The target is a bacterial B12-binding domain-containing protein.

Target sequence: MAHSSRAVLQGRVLIGTVRGDIHDIGKTLVSILLSANGFQVDDLGVDVSVERFVEEAAAVDADLVCASALLSTTMGDQRKLVAEVRNAGLKAKVLVGGTPVSLAWAREIGADGFAENAVAAVAAAQSALRC

Starting binder sequence: SQIERFFAELLEQIERKLEEIQRMLARGEPGVEEEAEELLVEVRITMAGVRYQIRRGADLRFYRWAWRRFEEYEESVEEVLEEVRQ

A model of the two together, with the target as the first chain:
């Protein structure tokens, strides 16, 4: 792995699963593929509160925040996350995913991107930062 | 493993997309270039993942086999792009 000061060629990504979700093999796969494709990934794990996402994103000056939800009952935290990242004035773009998450949902909550699988998540991350 | 199964499923998905794009090209259907460009990105993202697993000392038999398959798909997608852009 390249030295951290030189390894951020594509950007810094903060990734986690929203509060109430504790199982996510998909997040692990996304982290692997992001790292393999030149992103510096800070993985917060699972069951991550919106407050913690925002605090950590500010602390590392994240370029992207990737939040997954595996249950329809936990998707509401994705909406809150989008709003709170913007309210905090952070530069980070917010990408959302997870089994119950759709493109329509991502658009409804104003997310910066959507991915239905791990490969798409990397492509969305690359696209979001290319601008 | 779960990660190997993930890459095996990606191989199948990429193969199906490539076959569809090749059929579209043969029929002269619109959208071939855009679809091929998108698929090329997917293939390359996945190849980077396979290379990462090899460098980490993952199951070399599986990942070297997967690498060869993805290389073949990358080449095929590049050929489609070359043809459609002529």
């Amino acid at each position: 792995m390249a030295h951290s000061s030189r390894a951020v060629l594509q950007g810094r990504v903060l990734i986690g699963t929203v509060r109430g979700d504790i199982h996510d093999i998909g997040k692990t796969l996304v982290s692997i593929l992001l790292s393999a494709n030149g992103f510096q990934v800070d993985d917060l794990g699972v069951d991550v509160s919106v407050e913690r996402f925002v605090e950590e994103a500010a602390a590392v000056d994240a370029d992207l925040v990737c939040a997954s939800a595996l249950l329809s009952t936990t998707m509401g935290d994705q909406r809150k996350l989008v709003a709170e990242v913007r309210n905090a004035g952070l530069k980070a773009k917010v990408l959302v995913g997870g089994t119950p998450v759709s493109l329509a949902w991502a658009r409804e909550i104003g997310a910066d991107g959507f991915a239905e699988n791990a490969v798409a998540a990397v492509a969305a991350a690359q696209s979001a930062l290319r601008c | 493993s779960q990660i190997e199964r993930f890459f095996a499923e990606l191989l199948e998905q990429i193969e199906r997309k490539l076959e569809e794009i090749q059929r579209m090209l043969a029929r002269g259907e619109p959208g071939v270039e855009e679809e091929a460009e998108e698929l090329l990105v997917e293939v390359r993202i996945t190849m980077a993942g396979v290379r990462y697993q090899i460098r980490r000392g993952a199951d070399l038999r599986f990942y070297r086999w997967a690498w060869r398959r993805f290389e073949e798909y990358e080449e095929s997608v590049e050929e489609v792009l070359e043809e459609v852009r002529q």

Every structure and every effect on binding described here is computed, not measured.

## Mutant 1: Ile3 and Tyr52

The binder gets valine in place of Ile3 and leucine in place of Tyr52. Ile3, in its first helix, rests on the target's Ile32, while Tyr52, in its second, covers the target's Ile32 and Ala36.

The mutant is a poorer predicted binder, so the starting design remains the baseline. The pose shifts: Val3 lies against the target's Ser35 and Ala36, and Leu52 makes no lasting contact. Both side chains are smaller, which may leave Ile32 poorly covered.

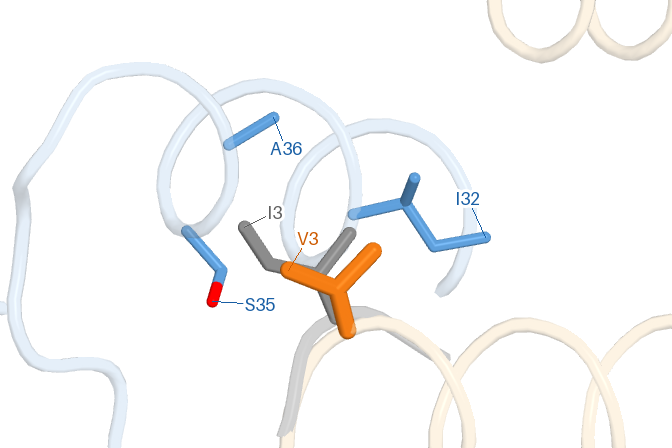
Valine in place of Ile3 near the target's Ile32, Ser35 and Ala36, with the old binder overlaid on the new pose (old side chain gray, new orange, target blue). Here and below, any dashes link polar atoms that lie close in one sampled model; the description keeps to bonds found in a majority of the models.

## Mutant 2: Ile3 and Ala48

Threonine goes in place of Ile3, which touches the target's Ile32, and serine in place of Ala48, which sits against the target's Ala36.

Predicted affinity is much lower, and no reliable pose emerges. Each replacement brings a hydroxyl to a nonpolar contact, where it may shed water without finding a hydrogen-bond partner.

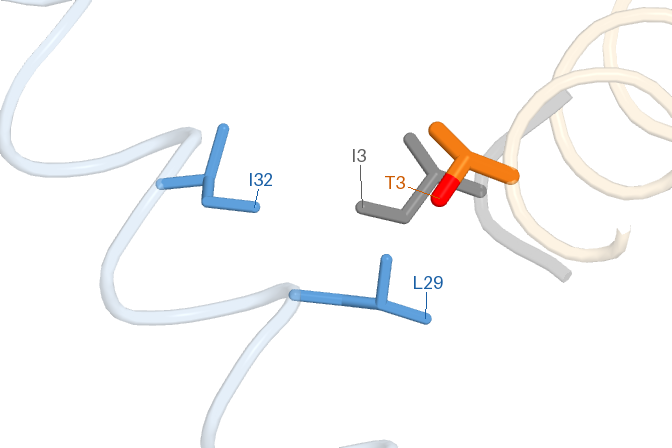
Threonine in place of Ile3, overlaid on the baseline pose by the target's Leu29 and Ile32.

## Mutant 3: Phe7 and Ala48

This mutant has tyrosine in place of Phe7 and arginine in place of Ala48. The old residues lie on the target's Leu33 and Ala36, respectively.

The pair is predicted to weaken binding sharply, and the binder's placement becomes uncertain. Arginine may be too large for the space alanine fills, though tyrosine's hydroxyl could also be unwelcome beside leucine.

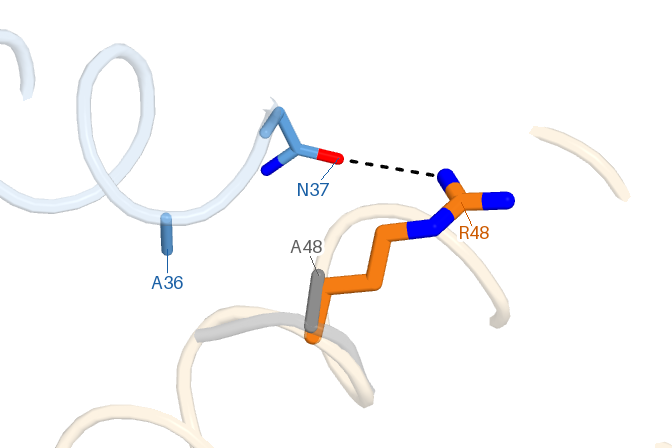
Arginine in place of Ala48, with the target's Ala36 and Asn37.

## Mutant 4: Leu10 and Arg56

The replacements are glutamate in place of Leu10, which leans on the target's Val119, and lysine in place of Arg56, which has no stable partner on the target.

Predicted affinity is higher, and this mutant becomes the baseline. Glu10 only grazes Val119, and Lys56 stays clear of the target. The contacts do not explain the gain, and neither replacement can be credited alone.

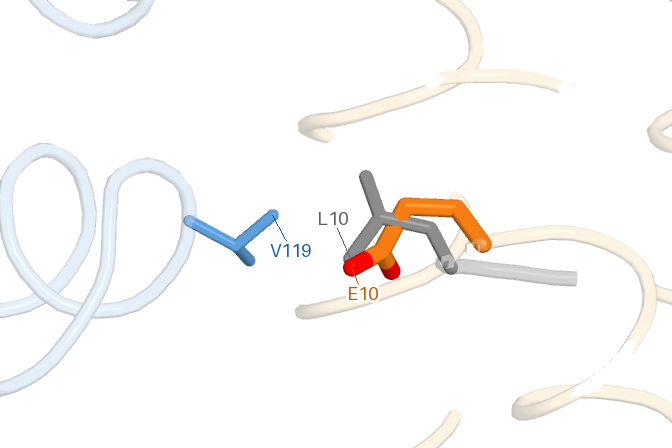
Glutamate in place of Leu10, with the target's Val119.

## Mutant 5: Glu10 and Gln53

Leucine returns in place of Glu10, alongside glutamate in place of Gln53. The outgoing residues only brush the target, at Val119 and Ile32 respectively.

This is a far poorer predicted binder. Leu10 regains its contact with Val119, and Glu53 still skims Ile32. Restoring a hydrophobic contact is thus no guarantee of a gain; undoing the earlier replacement and putting a charge near Ile32 could both contribute.

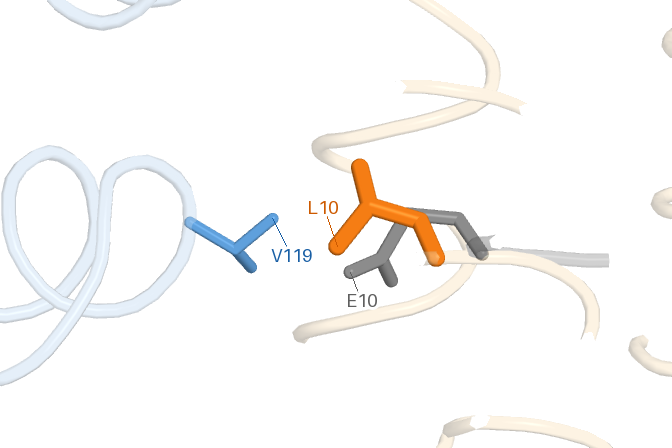
Leucine in place of Glu10, with the target's Val119.

## Mutant 6: Ile45 and Tyr52

Here the binder has arginine in place of Ile45 and phenylalanine in place of Tyr52. Ile45 nestles among the target's Asn37, Val119, Val122 and Ala123, with a backbone hydrogen bond to Asn37. Tyr52 now spans the target's Ile32, Ser35 and Ala36.

Predicted affinity falls steeply, with no dependable pose. A long, charged side chain probably fits badly in the largely nonpolar site around Ile45, although the lost tyrosine hydroxyl may matter too.

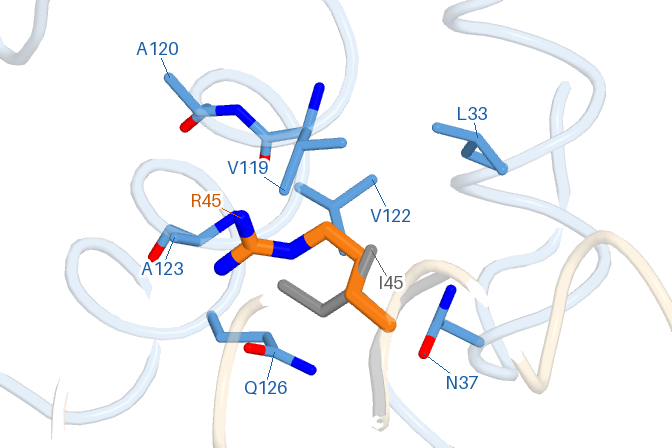
Arginine in place of Ile45, overlaid on the baseline pose among target residues including Asn37, Val119, Val122 and Ala123.

## Mutant 7: Glu10 and Gln53

Arginine is tried in place of Glu10, at the edge of the target's Val119, with methionine in place of Gln53, at the edge of the target's Ile32.

The combination is predicted to weaken binding greatly, and the complex cannot be modelled with confidence. Reversing the charge at position 10 is a plausible cause, since methionine is chemically suited to an isoleucine neighbour.

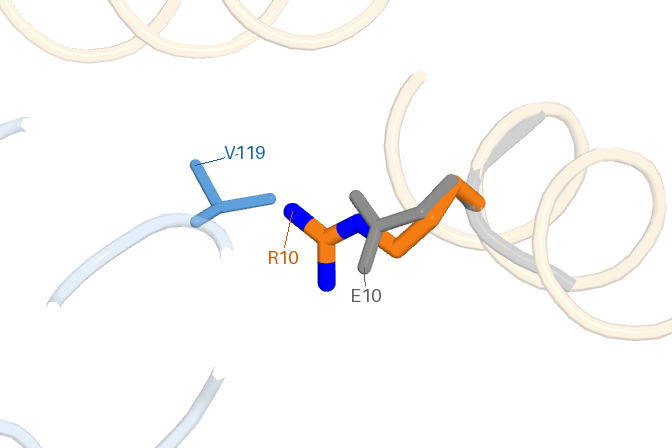
Arginine in place of Glu10, overlaid on the baseline pose by the target's Val119.

## Mutant 8: Phe6 and Gln53

The binder takes valine in place of Phe6, whose ring lies across the target's Leu29 and Leu33, and tryptophan in place of Gln53, which lightly touches the target's Ile32.

It is a much poorer predicted binder, without a trustworthy pose. Valine is probably too short to bridge the leucines, and tryptophan may crowd its surroundings.

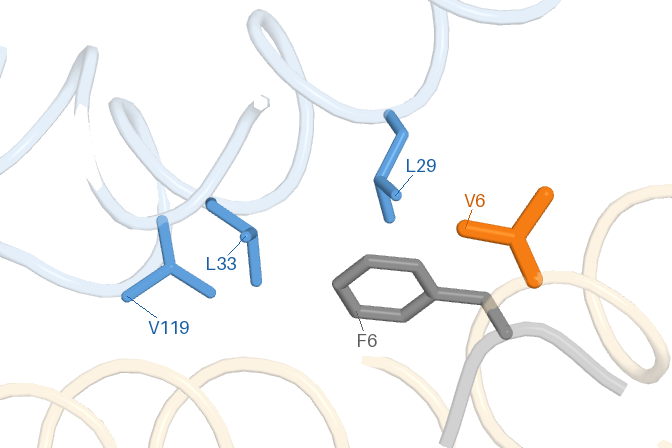
Valine in place of Phe6, with the target's Leu29, Leu33 and Val119.

## Mutant 9: Lys56 and Glu72

This mutant carries glutamine in place of Lys56 and, in the binder's third helix, glycine in place of Glu72. Neither old residue consistently touches the target.

Predicted affinity is essentially unchanged, and the baseline is kept. The new residues also stay off the target, which probably explains the tolerance.

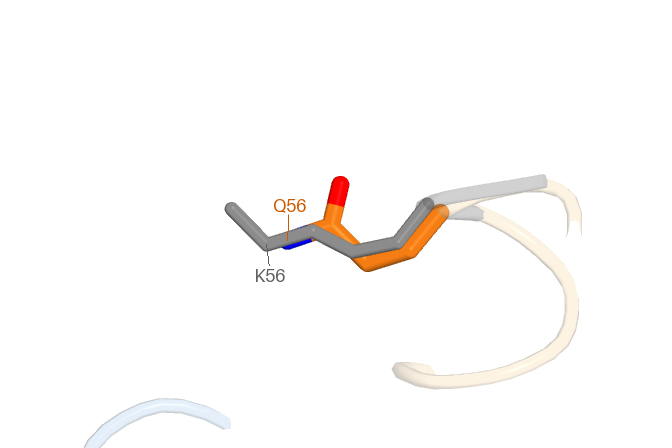
Glutamine in place of Lys56, with no target residue near enough to draw.

## Mutant 10: Gln2 and Tyr52

Lysine goes in place of Gln2, which rests on the target's Ile25, and phenylalanine in place of Tyr52, which covers the target's Ile32, Ser35 and Ala36.

Predicted affinity is far lower. Lys2 still reaches Ile25, while Phe52 keeps Ile32 and Ala36 but loses Ser35. The missing hydroxyl or the new charge beside a nonpolar residue may be responsible, though the contacts change little for so large a drop.

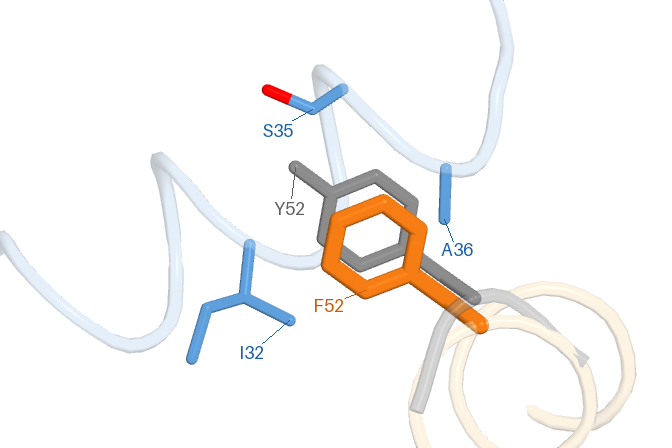
Phenylalanine in place of Tyr52, with the target's Ile32, Ser35 and Ala36.

## Mutant 11: Thr46 and Gln53

The replacements are glycine in place of Thr46 and methionine in place of Gln53. The old residues make glancing contact with the target's Val119 and Ile32, respectively.

Together they are predicted to weaken binding. Gly46 loses Val119 and Met53 merely grazes Ile32, although the binder's Phe6 picks up the target's Ala118. Glycine may be the liability, since it removes a side chain and tends to loosen helices.

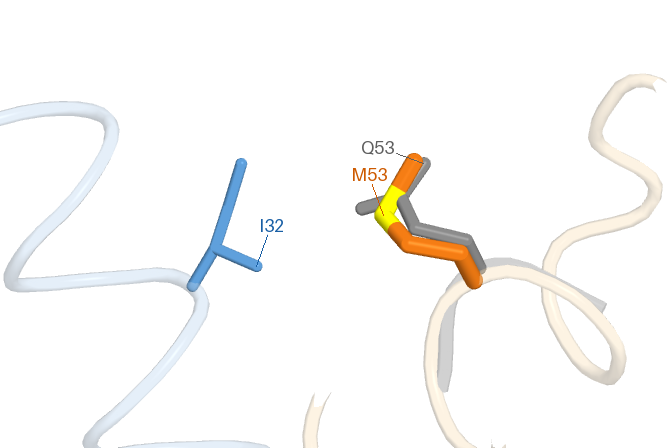
Methionine in place of Gln53, with the target's Ile32.

## Mutant 12: Phe6 and Ala48

Leucine stands in place of Phe6, which contacts the target's Leu29 and Leu33, and valine in place of Ala48, which faces the target's Ala36.

The result is a much poorer predicted binder with no settled pose. Both replacements are hydrophobic, so shape is the likelier problem: leucine lacks the broad ring, and branched valine may push the helices apart.

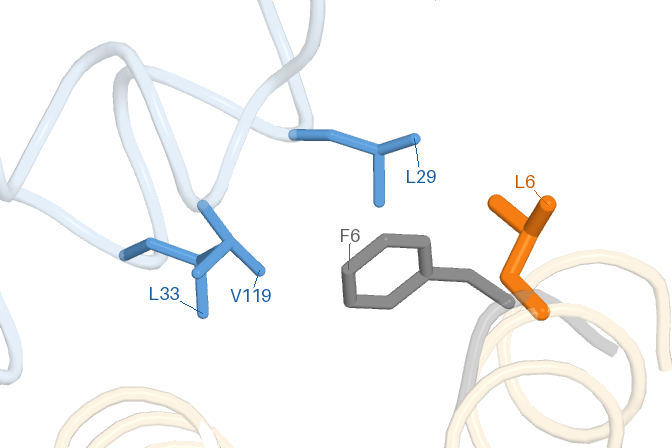
Leucine in place of Phe6, overlaid on the baseline pose by the target's Leu29, Leu33 and Val119.

## Mutant 13: Thr46 and Tyr52

The binder receives serine in place of Thr46, at the margin of the target's Val119, and histidine in place of Tyr52, over the target's Ile32, Ser35 and Ala36.

Predicted affinity drops sharply, and the pose is unresolved. Both new residues are smaller and more polar, so they probably cover these nonpolar surfaces less well.

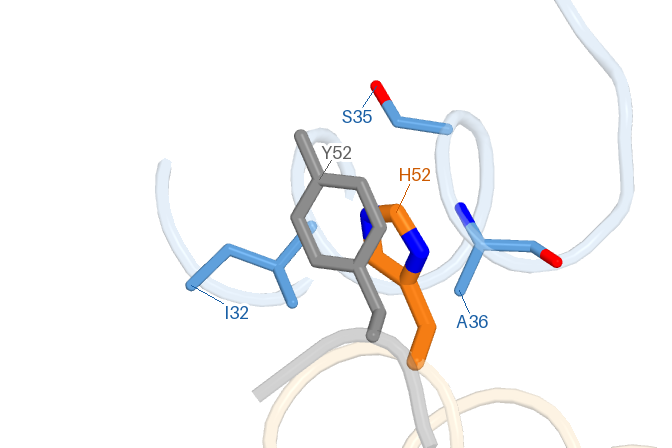
Histidine in place of Tyr52, overlaid on the baseline pose by the target's Ile32, Ser35 and Ala36.

## Mutant 14: Ile45 and Ala48

Serine in place of Ile45 is paired with valine in place of Ala48. Ile45 fills the space by the target's Asn37, Val119, Val122 and Ala123, and Ala48 meets the target's Ala36.

This is predicted to weaken binding severely, leaving no credible pose. Serine could keep the backbone hydrogen bond to Asn37 but would likely leave a cavity, while valine adds bulk where there seems little room.

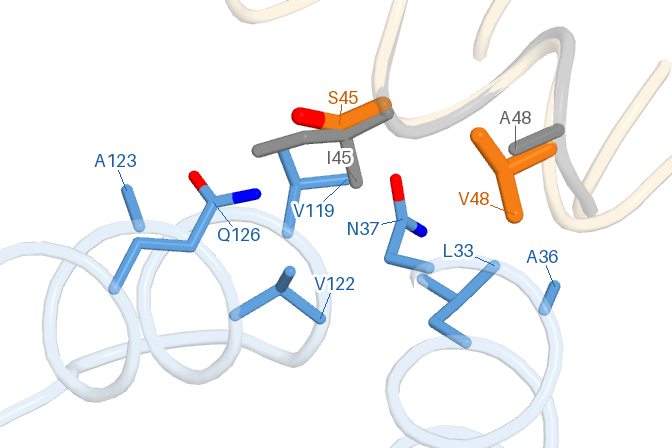
Serine in place of Ile45 and valine in place of Ala48, overlaid on the baseline pose by target residues including Ala36, Asn37, Val119 and Val122.

## Mutant 15: Glu10 and Ala48

This mutant has isoleucine in place of Glu10, which skirts the target's Val119, and aspartate in place of Ala48, which abuts the target's Ala36.

It is a far poorer predicted binder and cannot be placed reliably. Burying a charge against Ala36 is probably costly, though losing Glu10 may contribute.

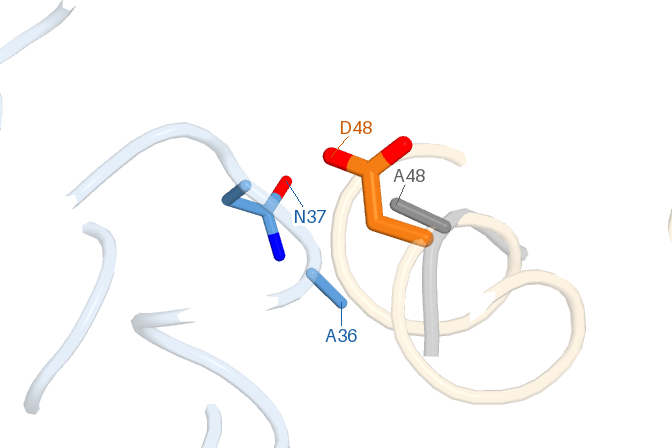
Aspartate in place of Ala48, overlaid on the baseline pose by the target's Ala36 and Asn37.

## Mutant 16: Thr46 and Ala58

Leucine goes in place of Thr46, which just reaches the target's Val119, and glycine in place of Ala58, a loop residue with no regular target contact.

The pair is predicted to strengthen binding, and both replacements enter the baseline. Leu46 now presses against Val119, while Gly58 stays off the target. Added nonpolar packing is the likely reason, consistent with the losses seen with glycine and serine at position 46, but an effect of the loop is possible.

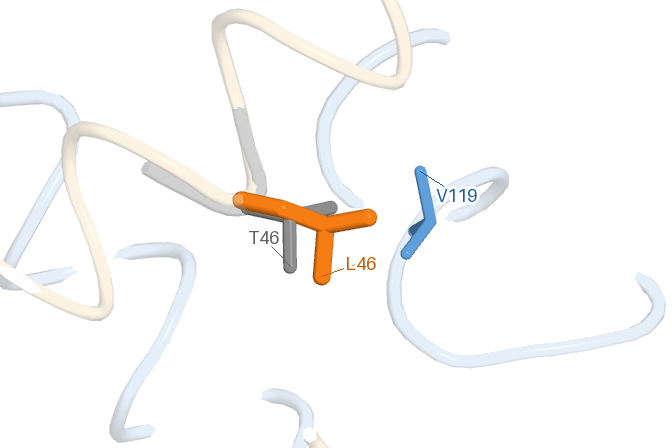
Leucine in place of Thr46, with the target's Val119.

## Mutant 17: Val41 and Gln53

The binder gets leucine in place of Val41, which brushes the target's Ala123 and Gln126, and methionine in place of Gln53, which brushes the target's Ile32.

This is a better predicted binder and becomes the baseline. Leu41 remains marginal, but Met53 now settles onto Ile32, which may account for the gain. Methionine also appeared in mutants 7 and 11, so its value may depend on the accompanying residues.

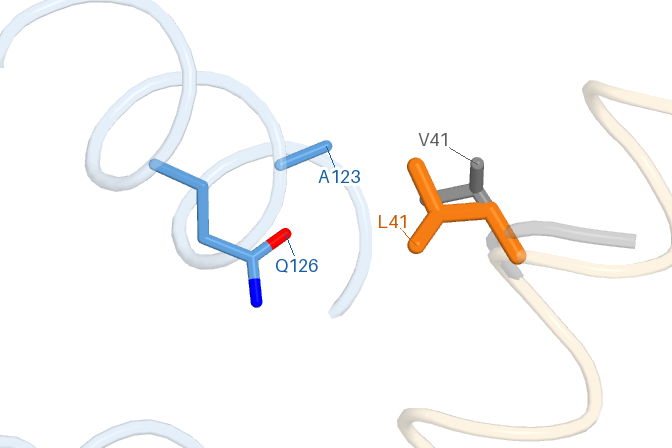
Leucine in place of Val41, with the target's Ala123 and Gln126.

## Mutant 18: Gln2 and Leu41

The replacements are phenylalanine in place of Gln2, which lies on the target's Ile25, and histidine in place of Leu41, which is loosely in touch with the target's Ala123 and Gln126.

Predicted affinity is higher, and both are carried forward. Phe2 spreads over the target's Ile25, Thr28 and Leu29, while His41 rests on Ala123 and hydrogen-bonds to Gln126. Either may help: one ring covers a mostly nonpolar patch, and the other offers a polar partner to an amide.

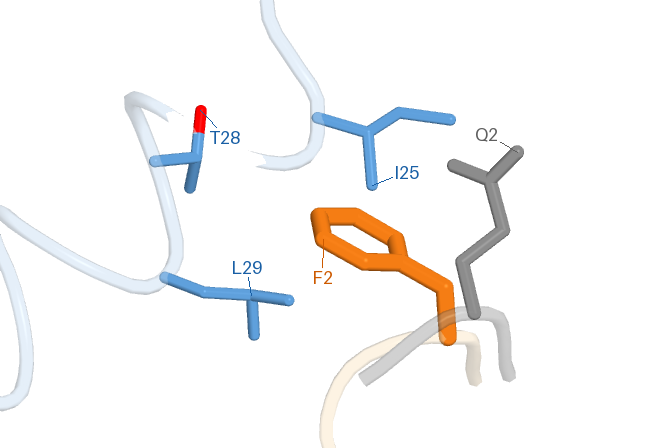
Phenylalanine in place of Gln2, with the target's Ile25, Thr28 and Leu29.

## Mutant 19: His41 and Tyr52

Glutamate goes in place of His41, which engages the target's Ala123 and Gln126, and phenylalanine in place of Tyr52, which covers the target's Ile32, Ser35 and Ala36.

The mutant is a poorer predicted binder, so the baseline stands. Glu41 loses the hydrogen bond and only skims its neighbours, whereas Phe52 keeps the tyrosine's contacts. This points toward position 41, although every mutant with Phe52 has fared worse.

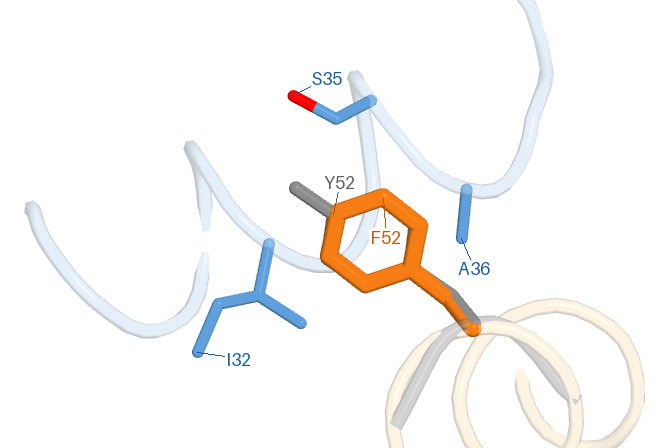
Phenylalanine in place of Tyr52, with the target's Ile32, Ser35 and Ala36.

## What the target favors

The best design is mutant 18, a far better predicted binder than the starting design, with a confidently modelled interface. It carries Phe2, Glu10, His41, Leu46, Met53, Lys56 and Gly58.

Final sequence: SFIERFFAEELEQIERKLEEIQRMLARGEPGVEEEAEELLHEVRILMAGVRYMIRKGGDLRFYRWAWRRFEEYEESVEEVLEEVRQ

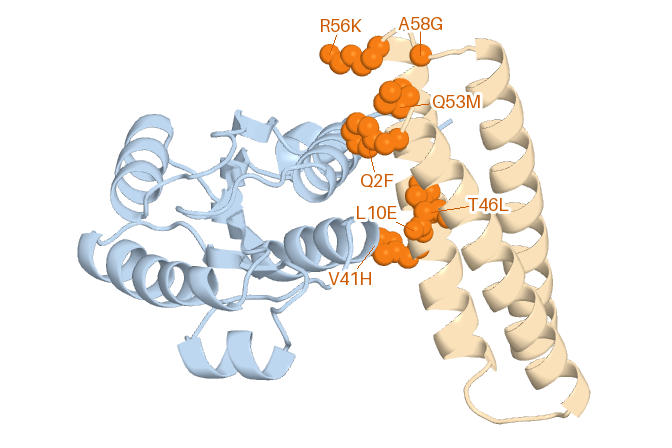
The final complex, with the target pale blue, the binder pale orange and the side chains that differ from the start as orange spheres.

The predictions favor broad nonpolar coverage of the target's helices. On the binder's first helix, that means aromatic rings at positions 2, 6 and 7 over the target's Ile25, Leu29 and Leu33, and isoleucine at 3 against Ile32. On the second, it means Ile45 and Leu46 around the target's Val119, a small alanine at 48 against Ala36, and Tyr52 and Met53 on Ile32. Polar residues suit the margins, with His41 bonding to the target's Gln126 and Glu10 preferred for reasons the contacts leave unclear.

Because replacements come in pairs, each preference is an inference. The predictions argue against shrinking the side chains at binder positions 3, 6, 45, 46 and 52, enlarging Ala48, or putting charged or small polar residues into the nonpolar centre of the interface.